# Minibinder variants against an SCP domain-containing protein from Bacteroidota

Target, a Bacteroidota SCP domain-containing protein: MIRFLMFFLFLSQTLFSQQSQYYQLSAEAFSKLPQIKMPINPVAPDYELLDAAIFHQTNLMRKKYGLPAFKLGEGLYRAARNHSEAMINRDFYDHQNPYNRSLRNLDDRIEQFDRPYFELAENIAEIDLIDTPNDFCPERMSNGEYRYMDCRTHRPYKMMSYWTLAEEALRLWMESKPHRRNILNPEMRLIGCAVQICKRPYSTEEGPFARLTQDFASEPLPE

Starting minibinder: MRRRLLMNIKRRDADNNIKVLSIPVEDAGPDAPDMDGWRLVRVYEEISPQDGVRYVVYVYVKER

All structures and binding outcomes were computed, and experiments might show something different.

## Round 1: R3M and D13E

R3, in the binder's first strand, lay against target Y93 and joined target E126 through backbone pairing and a salt bridge. Loop residue D13 only grazed target F118 and L221. With R3M and D13E installed, the binder was predicted to be far inferior to its parent, the starting design, which was retained. No reliable binding mode emerged. Losing the salt bridge may have mattered, but the substitutions were not tested separately.

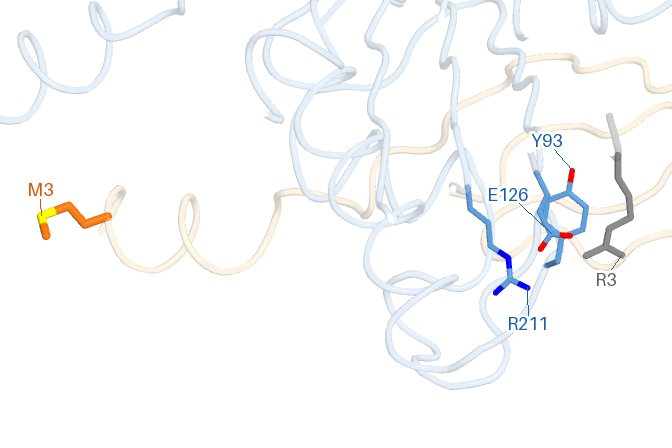
R3M overlaid on the parent's pose near target Y93, E126 and R211, with the old side chain gray, the new one orange and target residues blue. Dashes in these pictures mark polar contacts in a single prediction; the discussion ignores those that don't recur across predictions.

## Round 2: R2M and L5V

R2, in the binder's N-terminal loop, touched target L172 and formed a salt bridge with E168. First-strand L5 rested on target Y93 and I124. Modeling suggested that R2M with L5V greatly loosened binding, and the parent was kept. The variant could not be placed confidently. Methionine's lack of charge and valine's shorter reach were both plausible causes.

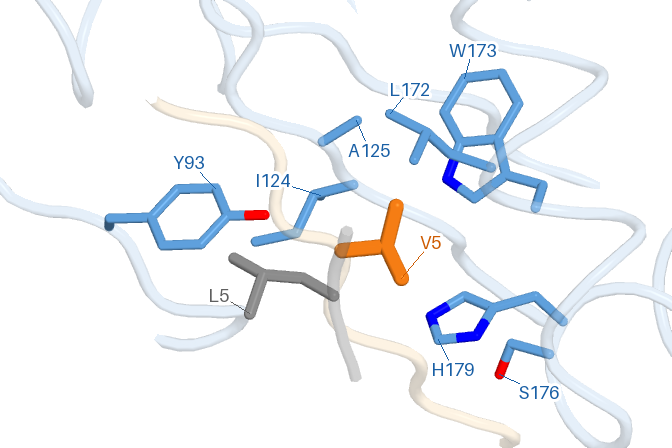
L5V with target Y93, I124, A125, L172, W173 and H179.

## Round 3: R4M and D27Q

Binder R4, in the first strand, touched target L172 and S176, while loop residue D27 had no consistent partner. With R4M and D27Q, the modeled complex seemed more tightly bound, and this variant became the parent.

M4 settled among target A125, L172, W173 and H179, whereas Q27 only brushed target H95. This largely nonpolar pocket probably suited methionine better than a charged arginine, although neither substitution was isolated. Farther along, the strand pairing slipped by a residue, so that binder I9 and R11 took the former places of K10 and R12.

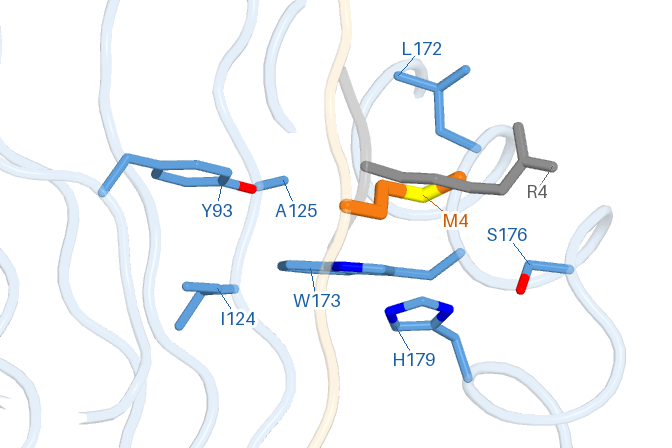
R4M with target A125, L172, W173, S176 and H179.

## Round 4: R3P and I9V

In the binder's first strand, R3 made backbone hydrogen bonds to target Y93 and E126, while I9 paired with target L120 and touched L106 and D107. Binding was predicted to be severely compromised by R3P with I9V, so neither was carried forward. The bound arrangement was uncertain. Proline lacks the amide hydrogen used in strand pairing and cannot form a salt bridge, which made it the likelier cause, though the smaller valine may have contributed.

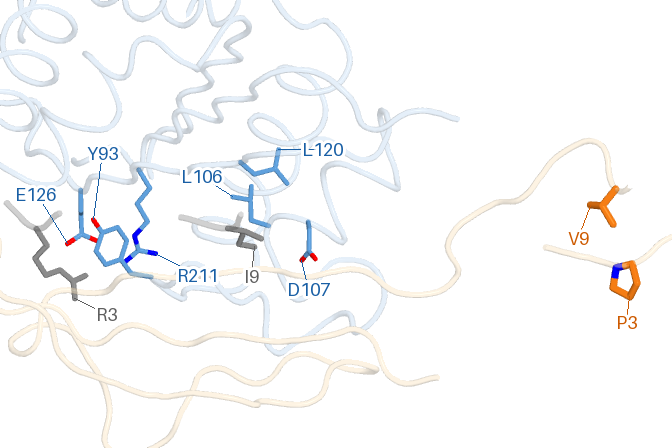
R3P and I9V overlaid on the parent's pose, with target Y93, L106, D107, L120 and E126.

## Round 5: R3V and M4F

Binder R3 held its salt bridge to target E126, and M4 occupied the pocket lined by target L172 and W173. Carrying R3V and M4F, the design was expected to be a much poorer binder, and the parent stood. No dependable complex was obtained. Valine removed the charge pair, and a rigid phenyl ring may have fitted the pocket less easily than flexible methionine.

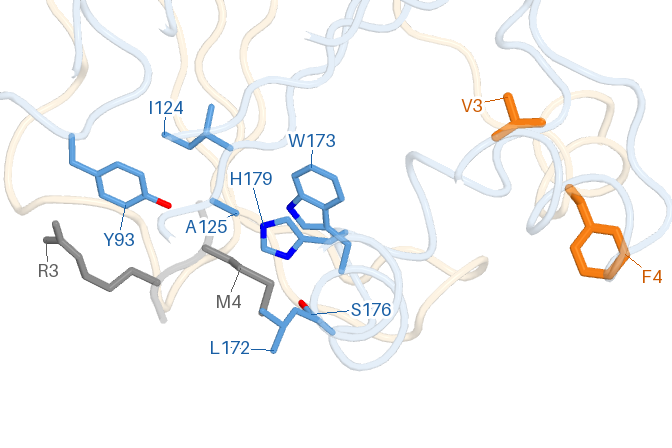
M4F and R3V overlaid on the parent's pose, with target Y93, A125, L172, W173 and H179.

## Round 6: N8D and Y55L

N8, in the binder's first strand, hydrogen-bonded to target N182. Y55, in its fourth, touched target P178 and hydrogen-bonded to R181. The model indicated that N8D with Y55L made binding far looser, and both were dropped. The binder's position was unresolved. Aspartate cannot donate a side-chain hydrogen bond as asparagine does, and leucine lacks tyrosine's hydroxyl, so either could have broken a polar link.

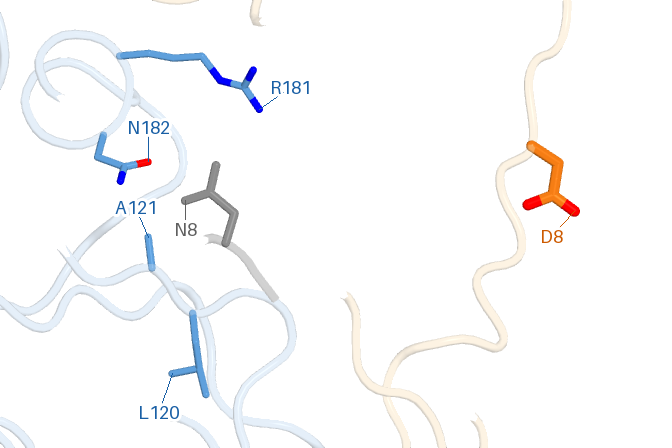
N8D overlaid on the parent's pose, with target L120, A121, R181 and N182.

## Round 7: M1N and N8D

The backbone of the binder's terminal M1 hydrogen-bonded to target D128, and N8 still engaged target N182. With M1N and N8D, the computed complex seemed much more loosely bound, leaving the parent in place. No contacts could be assigned with confidence. A second large loss involving N8D suggested that negative charge was unwelcome there, although that substitution never appeared alone.

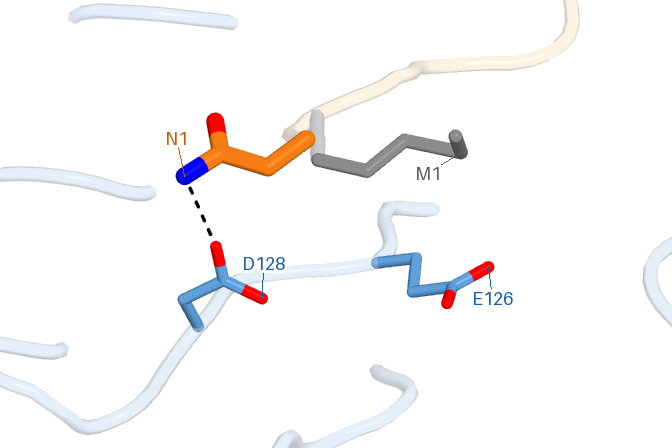
M1N with target E126 and D128.

## Round 8: R2S and K19R

Binder R2 formed a salt bridge with target E168 and touched L172, close to the like-charged R171. Binder K19, in the second strand, paired its charge with target D107. R2S with K19R was predicted to compromise binding, and the parent was retained.

S2 only skimmed target E126, I127, D128 and L172, and binder L5 lost a backbone hydrogen bond to target H95. R19 kept the salt bridge to target D107 and added one to E111. Losing the long, charged side chain at position 2 probably outweighed any benefit from R19.

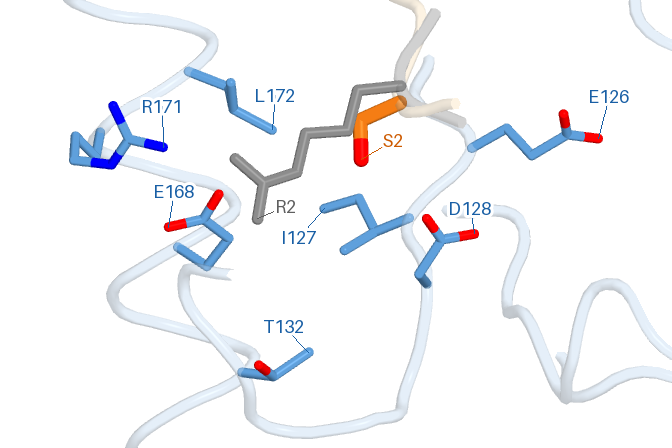
R2S with target E126, I127, D128, E168, R171 and L172.

## Round 9: R2V and R11K

Binder R2 engaged target E168 and L172. First-strand R11 formed salt bridges with target D107 and E111 and lay against F118 and L221. With R2V and R11K installed, the binder was modeled as far inferior and was set aside. It had no trustworthy placement. Valine removed the charge at position 2, while lysine, though still positive, may have spanned the acidic pair less well than arginine's broad guanidinium group.

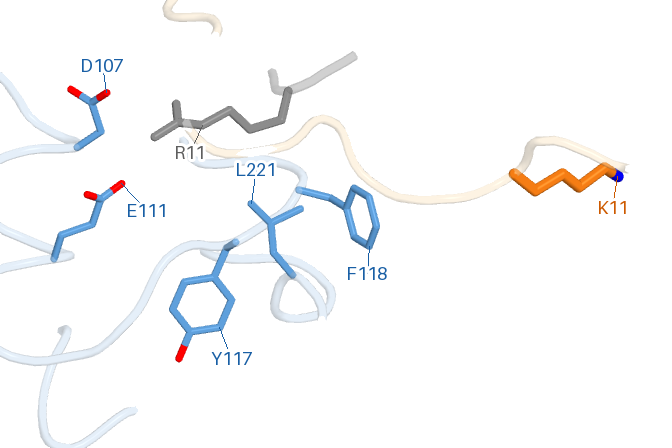
R11K overlaid on the parent's pose, with target D107, E111, Y117, F118 and L221.

## Round 10: M4L and L6T

Binder M4 sat among target A125, L172, W173 and H179. L6, on the same binder strand, touched target P178, H179 and N182. The modeled complex suggested that M4L with L6T greatly tightened binding, and the variant became the parent.

L4 kept the pocket contacts except that with target W173. T6 remained against target P178 and H179 and gained hydrogen bonds to N123, N182 and the backbone of E122. Its hydroxyl plausibly satisfied polar groups that leucine could only cover, although a better pocket fit by L4 may also have helped.

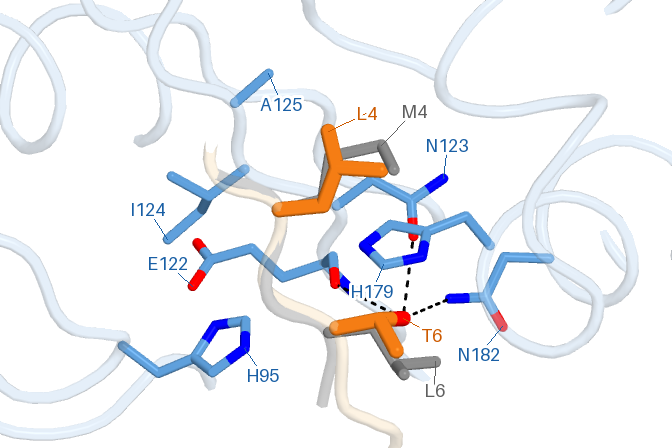
L6T and M4L with target H95, E122, N123, A125, H179 and N182.

## Round 11: T6H and M7N

Binder T6 hydrogen-bonded to target E122, N123 and N182. Its neighbor M7 rested on target H95 and L106 and paired with the E122 backbone. T6H with M7N was expected to impair binding severely, and the parent was kept. Modeling gave no convincing pose. An imidazole ring may have been too bulky for threonine's niche, and asparagine offered less nonpolar surface than methionine.

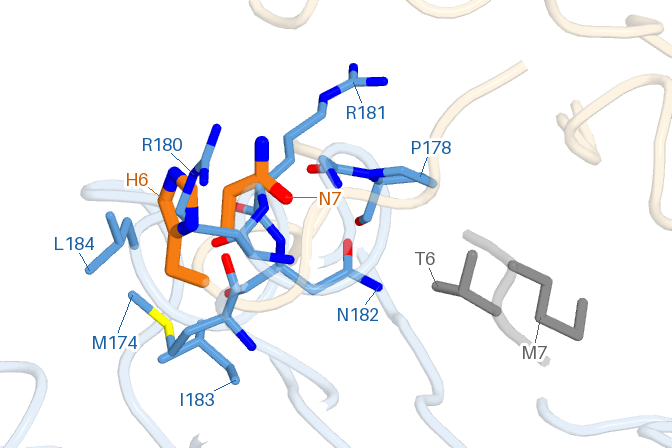
T6H and M7N overlaid on the parent's pose, with target K177, P178, R181 and N182.

## Round 12: L4H and K10L

Binder L4 touched target A125, L172 and H179. First-strand K10 lay against target E119, near the like-charged R181. With L4H and K10L, the predicted complex seemed more tightly bound, and both substitutions were carried forward.

The pose shifted. H4 lay outside the pocket, against target Y93, and hydrogen-bonded to E126, while binder L5 filled the pocket instead. L10 touched target D107 and L120 and paired with the L120 backbone. The gain may have come from this realignment of the strand and could not be assigned to either substitution. Charge relief was a doubtful explanation, since binder R11 now sat near target R181.

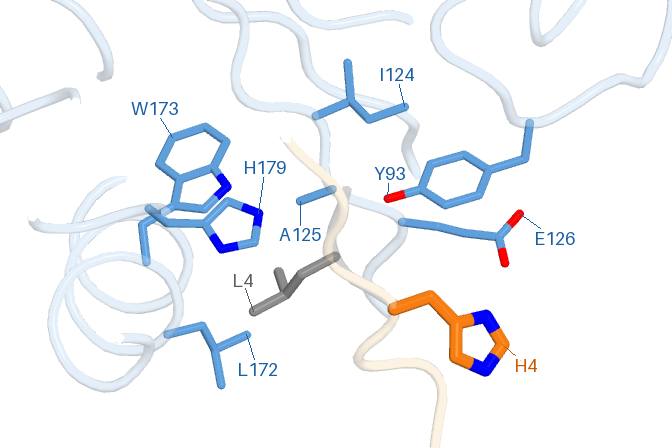
L4H with target Y93, A125, E126, L172, W173 and H179.

## Round 13: H4R and A14P

Binder H4 engaged target Y93 and E126, and loop residue A14 touched target F118. With H4R and A14P installed, the binder was predicted to be about equivalent, and the parent stayed. R4 preserved the backbone pairing and formed a salt bridge with target E126, perhaps offset by its proximity to target R211. P14 touched target F118 as alanine had. Both sites appeared to tolerate replacements that kept their main contacts.

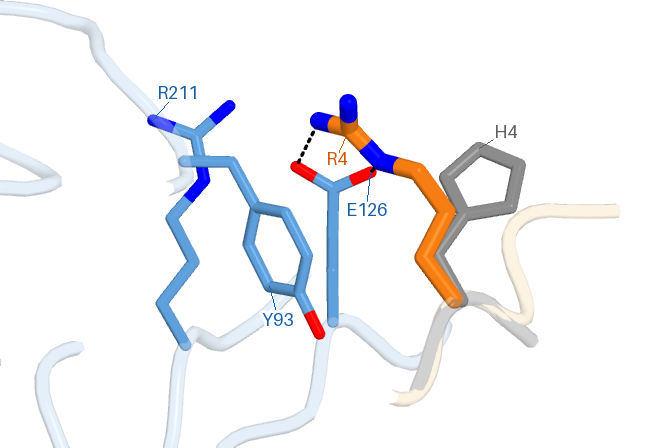
H4R with target Y93, E126 and R211.

## Round 14: L5K and D34T

Binder L5 filled the pocket of target A125, L172, W173 and H179. Binder loop residue D34 touched target R104 and made backbone hydrogen bonds to Q96 and N105. The model suggested that L5K with D34T left binding essentially unchanged, and neither was adopted.

K5 lay along target L172, W173, S176 and H179 and formed a salt bridge with E175. Its methylene chain probably stood in for leucine while its charged tip found a partner. T34 kept the contacts of D34, consistent with their relying mostly on the backbone.

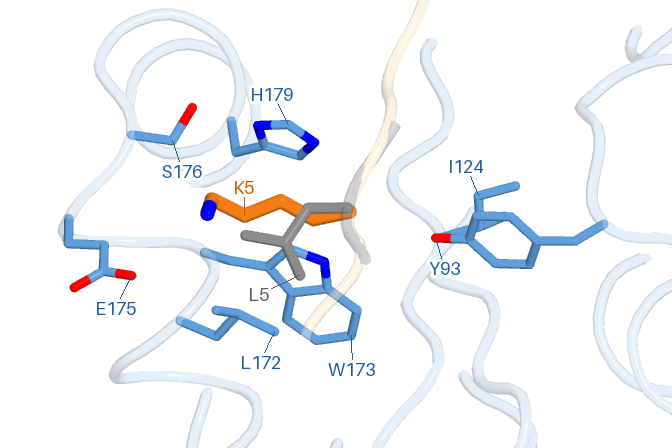
L5K with target Y93, L172, W173, E175, S176 and H179.

## Round 15: D51H and Y55I

Binder loop residue D51 touched target K177 and formed a salt bridge with R181, to which binder Y55 also hydrogen-bonded. Binding was predicted to be greatly compromised by D51H with Y55I, and the parent was retained.

H51 touched target P178 and R181 and hydrogen-bonded to N182, but the salt bridge was gone, and I55 made no lasting contact. Depriving target R181 of these polar partners was the likely cause, in keeping with the earlier loss that involved Y55L.

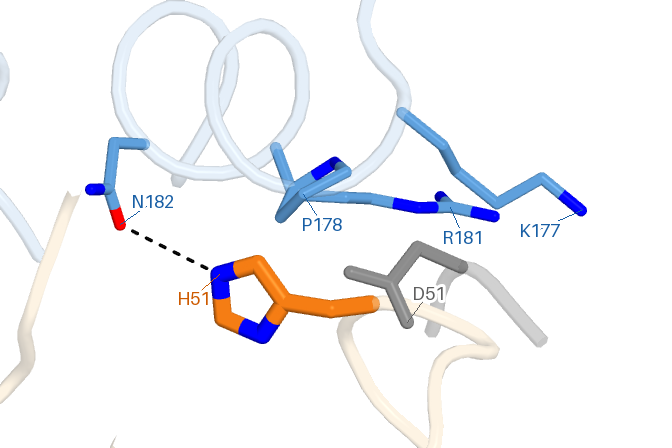
D51H with target K177, P178, R181 and N182.

## The final design and what the predictions favored

The best design came from round 12 and was predicted to bind far better than the start, with a confidently modeled interface. Its net substitutions were R4H, L6T, K10L and D27Q.

Final sequence: MRRHLTMNILRRDADNNIKVLSIPVEQAGPDAPDMDGWRLVRVYEEISPQDGVRYVVYVYVKER

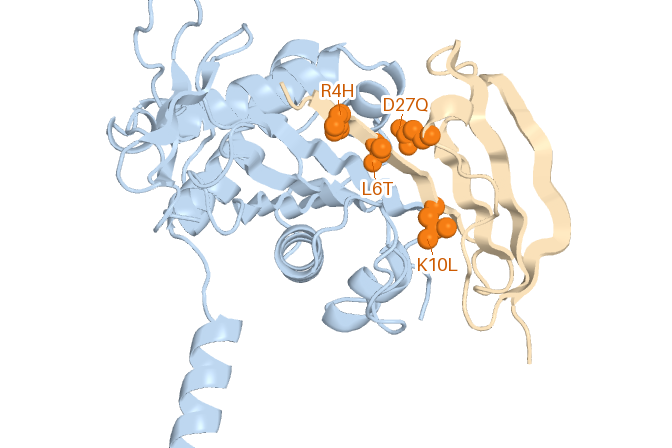
The whole final complex, with the target pale blue, the binder pale orange and side chains that differ from the start as orange spheres.

The predictions favored a binder strand running antiparallel to target residues 118–126, with binder H4, T6, N8, L10 and R12 pairing through their backbones with target E126, I124, E122, L120 and F118, respectively. Because this alignment moved between variants, the preferences were best understood by target site.

Target Y93 and E126 suited a hydrogen-bonding histidine or arginine, finally at binder position 4. The pocket around target L172 and H179, finally filled by position 5, suited leucine or methionine and tolerated a lysine that reached E175. Small, polar threonine was favored at position 6, ending beside target H95 and I124, and leucine at position 10 fitted against target L120. Target D107 and E111 were matched by positive side chains, binder R12 and K19, while target R181 favored an acid at position 51 and a hydrogen-bonding tyrosine at 55.

The predictions disfavored proline in the pairing strand, uncharged replacements for binder R2 or R3, aspartate at position 8, and removal of the polar partners of target R181. Phenylalanine in place of the pocket methionine and histidine in place of T6 also accompanied large predicted losses. Each of these preferences was inferred from paired substitutions, often in an earlier strand alignment.